Mutations in a minibinder against a TrmB N-terminal domain protein

The starting design is a helical minibinder of 79 residues, modelled against a transcription regulator TrmB N-terminal domain-containing protein from the TACK group. Every structure and effect described here is predicted, and none rests on a binding measurement.

Target sequence: MVGTMNILSVALKLLGMGRGEERLARHIYRKCGCTVSEIEKELKISRRTIYKNLIKLVKVGIVRRIPSEVNGRLAYMYHPLSSKELADLIKSRLDEVLGREEDVDSGTG

Starting binder sequence: SVEDLSPEELKLGRKIRLEILYAMKNAIDVFEEILKGDSPALDKKLDRILAFVEEKIDYMENPPKLKDYLKEGRKKIAQ

Structure prediction before any mutation:
């Protein structure tokens, strides 16, 4: 997808994601979805670090956690957003920031 | 420093921040419309829109002090 990695960079910066989250997000986006086991093997980072960064990415909405089934057992797949969904996420965050600025200006005393 | 700013200077600062936020939102709206076009010829324009938004995020995170803003204005007058 043209521009997906570039708009992902904008989203990561706007949402305050650090280098660990960025590395993980870029991997998930390039792979078009990953399990924790795949990330651990491919990036050679501990499961503790993976879960720490994944929790942040899922919480801010950059990555979607999808329940799936692998060999008859439940496992989570961590899936990218589309460019359209990333643009919507960025606008939603900008709306939140705009709302705070307008609240300061108008005051609700 | 912020404590040296007049109420009018503080209001101007908020107005500038709001204008930047609206400009970024508008830029992303344009990005979405161009993305629908599915044309490689527009890739450079998409990249420039995103670079604009990234630049404005950096500015919002590191806003210039009022004196730095006035210094930039003097440079433009001197040119």
């Amino acid at each position: 997808m043209v521009g997906t990695m570039n708009i992902l960079s904008v989203a990561l910066k706007l949402l305050g994601m650090g280098r660990g989250e960025e590395r993980l997000a870029r991997h998930i986006y390039r792979k078009c979805g990953c399990t924790v086991s795949e990330i651990e093997k491919e990036l050679k980072i501990s499961r503790r670090t993976i879960y720490k960064n994944l929790i942040k990415l899922v919480k801010v909405g950059i990555v979607r956690r999808i329940p799936s089934e692998v060999n008859g057992r439940l496992a989570y797949m961590y899936h990218p957003l589309s460019s359209k969904e990333l643009a919507d996420l960025i606008k939603s965050r900008l709306d939140e920031v705009l709302g705070r600025e307008e609240d300061v200006d108008s005051g609700t005393g | 420093s912020v404590e040296d700013l007049s109420p009018e200077e503080l209001k101007l600062g908020r107005k500038i921040r709001l204008e930047i936020l609206y400009a970024m939102k508008n830029a992303i709206d344009v990005f979405e419309e161009i993305l629908k076009g599915d044309s490689p010829a527009l890739d450079k324009k998409l990249d420039r829109i995103l670079a604009f938004v990234e630049e404005k995020i950096d500015y919002m995170e590191n806003p210039p002090k009022l004196k730095d803003y006035l210094k930039e204005g003097r440079k433009k007058i001197a040119q």

The binder's first helix lies along the target helix spanning S83 to D105, mixing hydrophobic contacts with salt bridges. Its second helix meets the target's N-terminal helix from N6 to L14. Each design below is made from, and compared with, the parent sequence, meaning the best one found up to that point. Residues belong to the binder unless assigned to the target.

Design 1. E32K/L35E changes two residues of the first helix. E32 forms salt bridges with target K84 and K91, close to target D88, and L35 rests against target S83. Predicted binding is far worse than that of the parent sequence, and no reliable pose emerges. A lysine facing two target lysines is a plausible cause, although the new charge at position 35 may contribute.

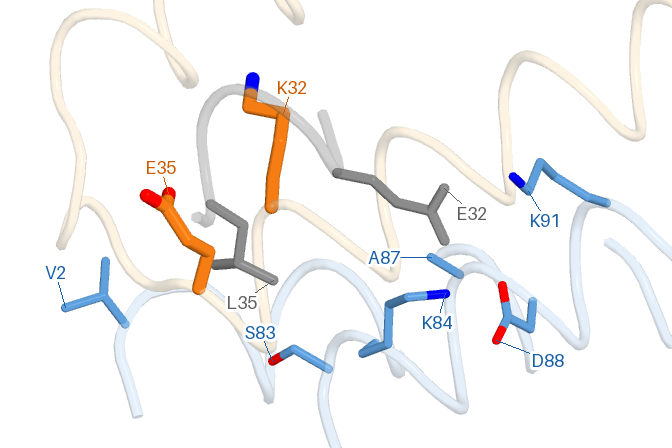
E32K/L35E is overlaid on the earlier pose near target S83, K84, D88 and K91, with old side chains in gray, new ones in orange and target residues in blue. Throughout, dashed lines are the polar contacts of just the one model drawn; the description keeps to bonds found in a majority of the models.

Design 2. R17H/E32Q replaces R17, which pairs with target E101, and E32, the partner of target K84 and K91. When these mutations are introduced, the modelled complex is much weaker, and the binder cannot be placed with confidence. Glutamine keeps the size of glutamate without its charge, which suggests that the charge matters, but the histidine could share the responsibility.

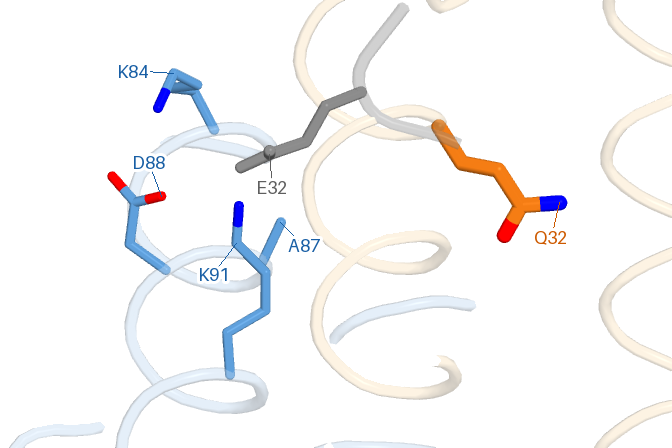
E32Q is overlaid on the earlier pose beside target K84, A87, D88 and K91.

Design 3. In K25L/L50N, the original K25 forms a salt bridge with target D95, and L50, on the second helix, lies against target N6, I7 and V10. Predicted affinity is severely compromised, with no dependable binding geometry. Leucine cannot pair with an aspartate, and the short, polar asparagine probably covers target V10 poorly. Either change could explain the loss.

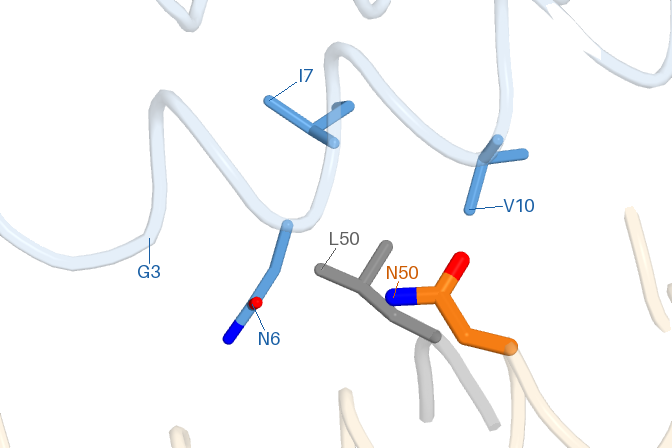
L50N is overlaid on the earlier pose beside target N6, I7 and V10.

Design 4. M24H/E54Q alters M24, which contacts target L94, and E54, which lies against target K13. The variant is predicted to bind far less tightly than the parent sequence, and its position on the target is uncertain. A polar ring may be a poor substitute for flexible methionine beside a leucine, while glutamine gives up a negative charge near a lysine.

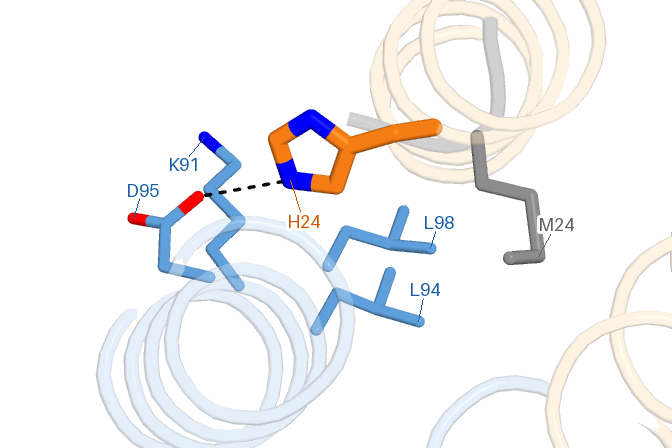
M24H is shown with target K91, L94, D95 and L98.

Design 5. M24Y/D29G again replaces the methionine next to target L94, together with D29, which forms a salt bridge with target K91. Modelled binding is much worse than that of the parent sequence, and no convincing pose is found. Both rings tried at position 24 may fit the site poorly. However, glycine also removes a charge pair and tends to destabilize helices.

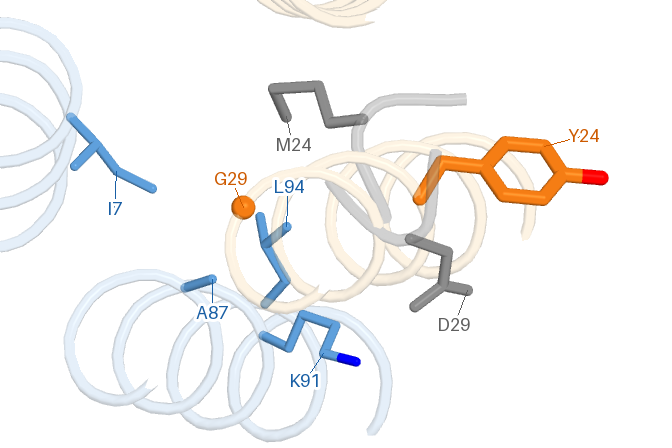
M24Y/D29G is overlaid on the earlier pose near target I7, A87, K91 and L94.

Design 6. R17A/D29E changes the salt bridge partners of target E101 and K91, respectively. With these mutations the predicted complex is far weaker, and its arrangement is unresolved. Alanine offers little surface to the target helix, and glutamate, although still acidic, may hold its charge at a less suitable distance. The two effects cannot be separated.

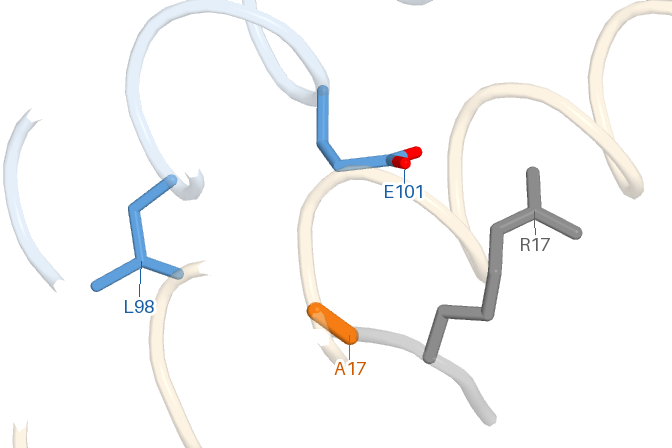
R17A is overlaid on the earlier pose beside target L98 and E101.

Design 7. Y22K/L50S replaces Y22, which covers target L98 and hydrogen bonds to target E102, and L50, the neighbor of target N6, I7 and V10. Predicted affinity is compromised. K22 makes no lasting contact, and S50 reaches only target N6. M24 gains target L14 and L46 gains target G3 and N6, but these additions apparently fail to offset the hydrophobic contacts lost at the mutated sites.

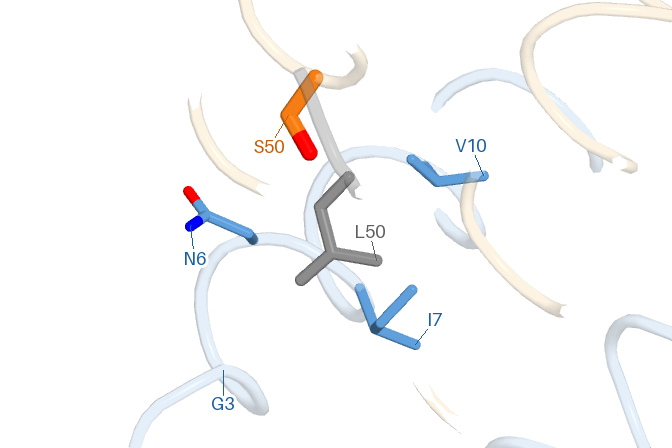
L50S is shown with target G3, N6, I7 and V10.

Design 8. L50Q/E61Q changes the same leucine, along with E61, which only grazes target K13. The variant is predicted to bind about as tightly as the parent sequence, which is retained. Q50 still contacts target N6 and V10 and adds a hydrogen bond to target N6, while Q61 hydrogen bonds to the backbone of target K13 and L14. Elsewhere, K25, F31 and L42 gain contacts and L35 loses target S83. Glutamine may be long enough to stand in for leucine where asparagine and serine are not, although Q61 could be masking a cost.

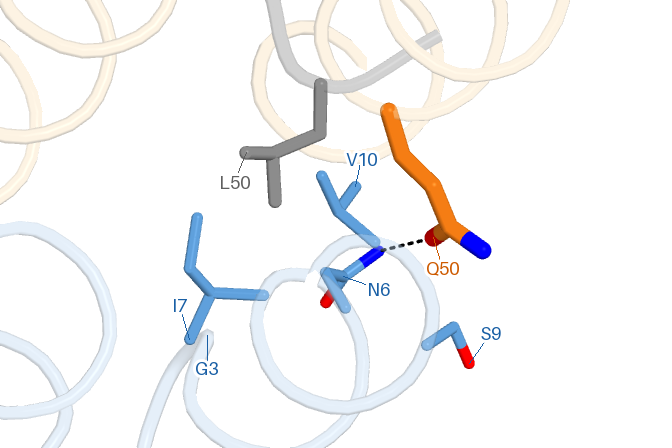
L50Q is shown with target N6, I7, S9 and V10.

Design 9. L35M/D43I replaces L35, which touches target S83, and D43, a second-helix residue with no persistent target contact. Predicted binding is better than that of the parent sequence, and this design becomes the new parent. M35 reaches target M1, S83 and K84, I43 meets target V2, and R14 gains a salt bridge with target E101. Both new side chains extend hydrophobic contact to the target's N-terminus, which probably explains the gain, though neither is tested alone.

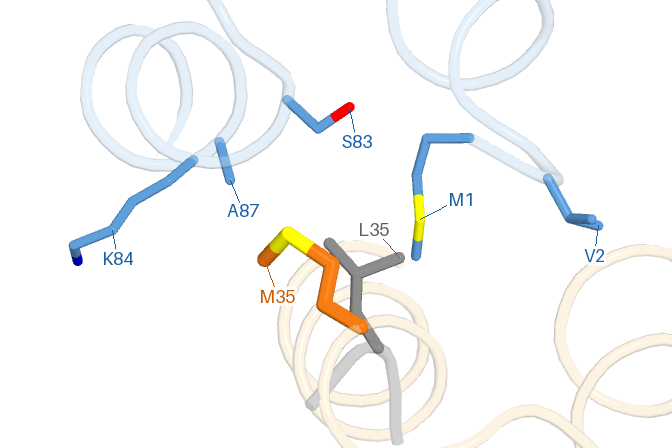
L35M is shown with target M1, V2, S83 and K84.

Design 10. I28F/D38V alters I28, which sits among target I7, A87, I90 and K91, and the loop residue D38, which brushes target V2. When the pair is introduced, the modelled complex is much weaker, with no trustworthy pose. Position 28 is enclosed between both target helices, so a phenyl ring may be too large. An effect of valine on the loop is also possible.

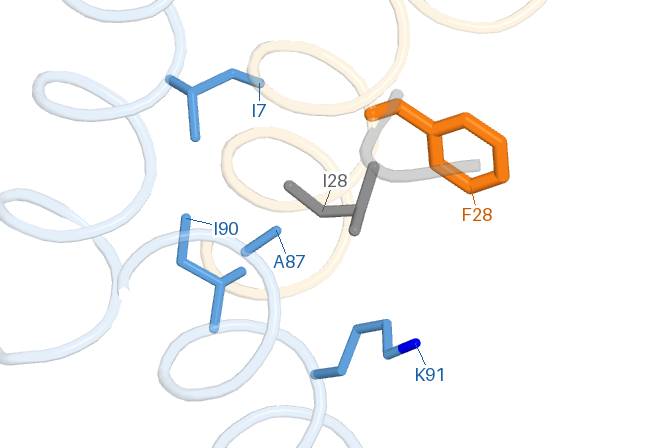
I28F is overlaid on the earlier pose among target I7, A87, I90 and K91.

Design 11. K25R/E61L changes two residues that make only light contact in the current parent, K25 with target L94, D95 and L98, and E61 with target K13. Predicted affinity is essentially unaltered, and the parent stays. R25 forms a salt bridge with target D95 and lies along target K91 and L94, but brings its charge close to that of target K91. These effects may cancel. L61 makes no stable contact, suggesting that this position contributes little.

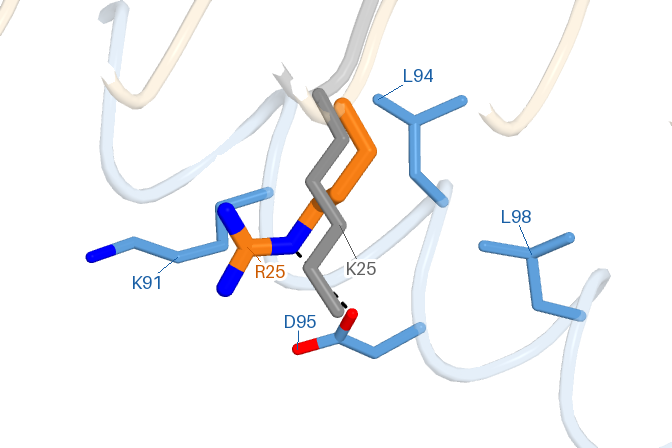
K25R is shown with target K91, L94, D95 and L98.

Design 12. L21M/F31K replaces L21, which lies against target L94, V97 and L98, and F31, which is surrounded by target M1, G3, T4, I7, S83 and A87. The variant is predicted to bind far less tightly than the parent sequence and cannot be positioned reliably. Putting a charge in place of a well-enclosed aromatic ring is the likelier cause, since methionine is a mild substitution for leucine.

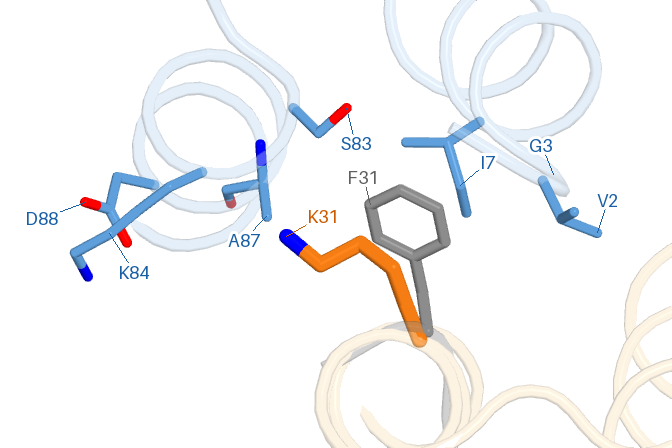
F31K is overlaid on the earlier pose near target G3, I7, S83 and A87.

Design 13. E32D/M35Y changes E32, paired here with target K91 and close to target D88, and M35, which contacts target M1, S83 and K84. Computed binding is far worse than that of the parent sequence, and the pose is undetermined. The shorter aspartate may fail to reach the lysine, so length could matter here as well as charge. Tyrosine may also crowd the space that methionine fills.

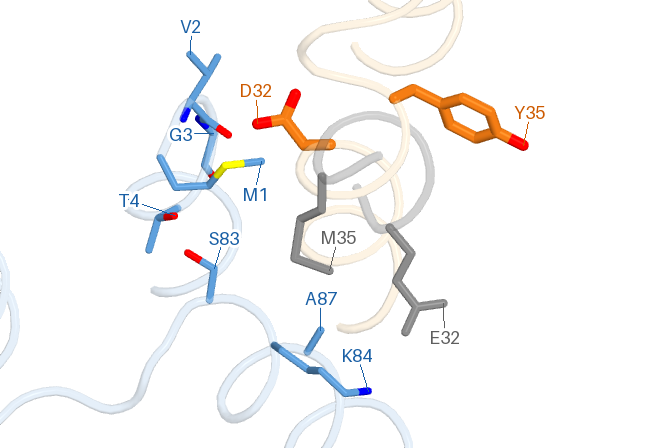
E32D/M35Y is overlaid on the earlier pose near target M1, V2, S83 and K84.

Design 14. K25V/M35F replaces the lysine near target L94, D95 and L98 and the methionine between target M1 and S83. With these mutations the predicted complex is much weaker and lacks a well-defined pose. This is the second large loss involving an aromatic at position 35, consistent with limited room there. It is also the second involving an uncharged residue at position 25, so the cause remains ambiguous.

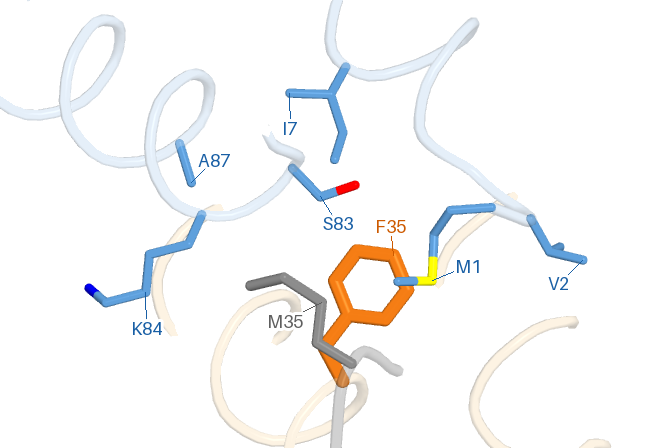
M35F is shown with target M1, I7, S83 and K84.

Design 15. N26E/L70W alters N26 on the first helix and L70 on the third, neither of which contacts the target consistently. Predicted affinity is improved, and both mutations are carried forward. W70 reaches target L14, while E26 remains out of contact. M24 gains target I90, and L21 loses target V97. The large indole plausibly spans a gap that leucine cannot, although an indirect effect of E26 is not excluded.

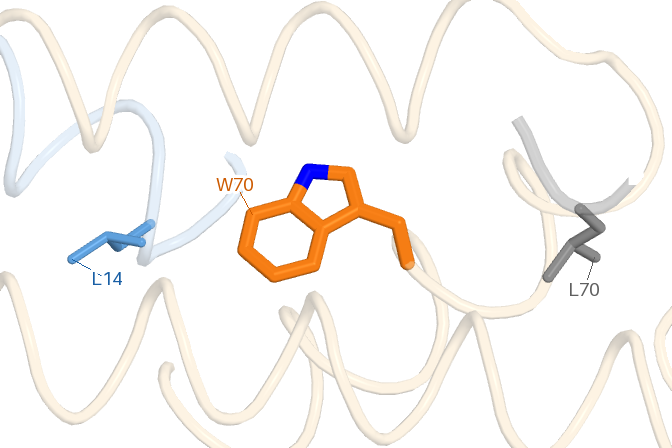
L70W is shown beside target L14, with the old binder overlaid on the new pose.

Design 16. R17Y/P63S replaces R17, the salt bridge partner of target E101, and P63, a loop residue that makes no regular target contact. The variant is predicted to bind more tightly than the parent sequence and takes its place. Y17 lies against target V97 and E101, S63 makes no lasting contact, and the backbone of Q79 gains a hydrogen bond to target R93. The salt bridge at position 17 therefore appears dispensable. Tyrosine may supply a broad contact surface that histidine and alanine cannot, though the loop change could also help.

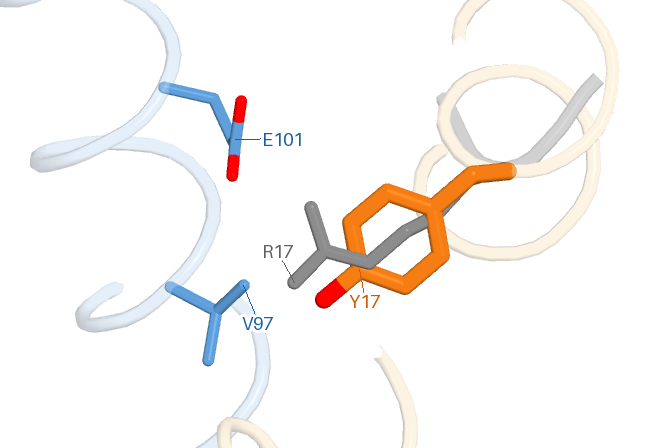
R17Y is shown with target V97 and E101.

Design 17. R14H/R74W changes R14, which forms salt bridges with target E101 and D105 and a hydrogen bond to the target E101 backbone, and R74, which rests against target L14 and G16. Predicted binding is on par with that of the parent sequence, which is kept. H14 only skims target E101, and W74 contacts target L15 and G16. Either the lost salt bridges are worth little or the tryptophan compensates, and the contacts do not settle which.

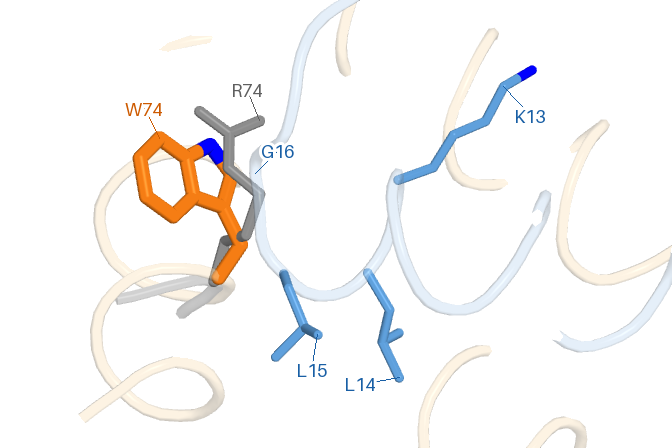
R74W is shown with target K13, L14, L15 and G16.

The best design overall is design 16, which carries R17Y/N26E/L35M/D43I/P63S/L70W. It is predicted to bind far better than the starting design, with a confidently modelled interface.

Final binder sequence: SVEDLSPEELKLGRKIYLEILYAMKEAIDVFEEIMKGDSPALIKKLDRILAFVEEKIDYMENSPKLKDYWKEGRKKIAQ

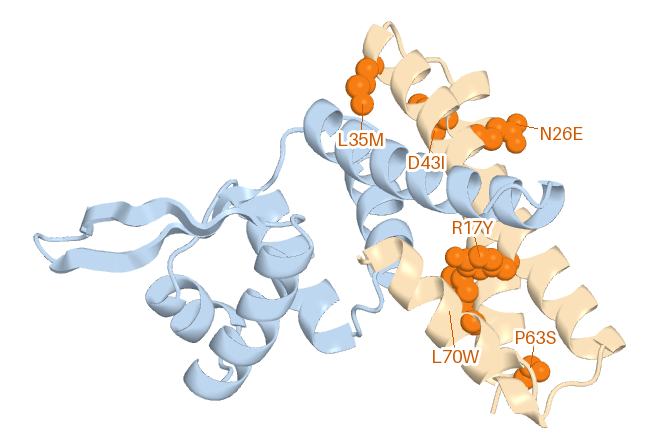
The whole final complex is shown with the target in pale blue, the binder in pale orange and side chains that differ from the start as orange spheres.

For this target, the predictions favor a hydrophobic strip laid between its two helices. L21 and Y22 cover target L98, M24 bridges target V10, A11, L14, I90 and L94, and I28 and F31 close around target I7 and A87. Designs with rings at 24 or 28, or a charge at 31, fare very poorly. Position 50 appears to need enough length to reach target V10, as leucine and glutamine have.

Beside this strip, the predictions favor a basic residue at 25 for target D95, and aspartate at 29 and glutamate at 32 for target K91. Every design that replaces D29 or E32, even with the other acid, shows a large predicted loss.

The predicted gains accompany added nonpolar contact at the edges: flexible methionine at 35 and isoleucine at 43 for target M1 and V2, tryptophan at 70 for target L14, and tyrosine at 17 for target V97 and E101. The results argue against aromatics or glutamate at 35, and against alanine or histidine at 17. Because every mutation is tested alongside another, each of these preferences remains an inference.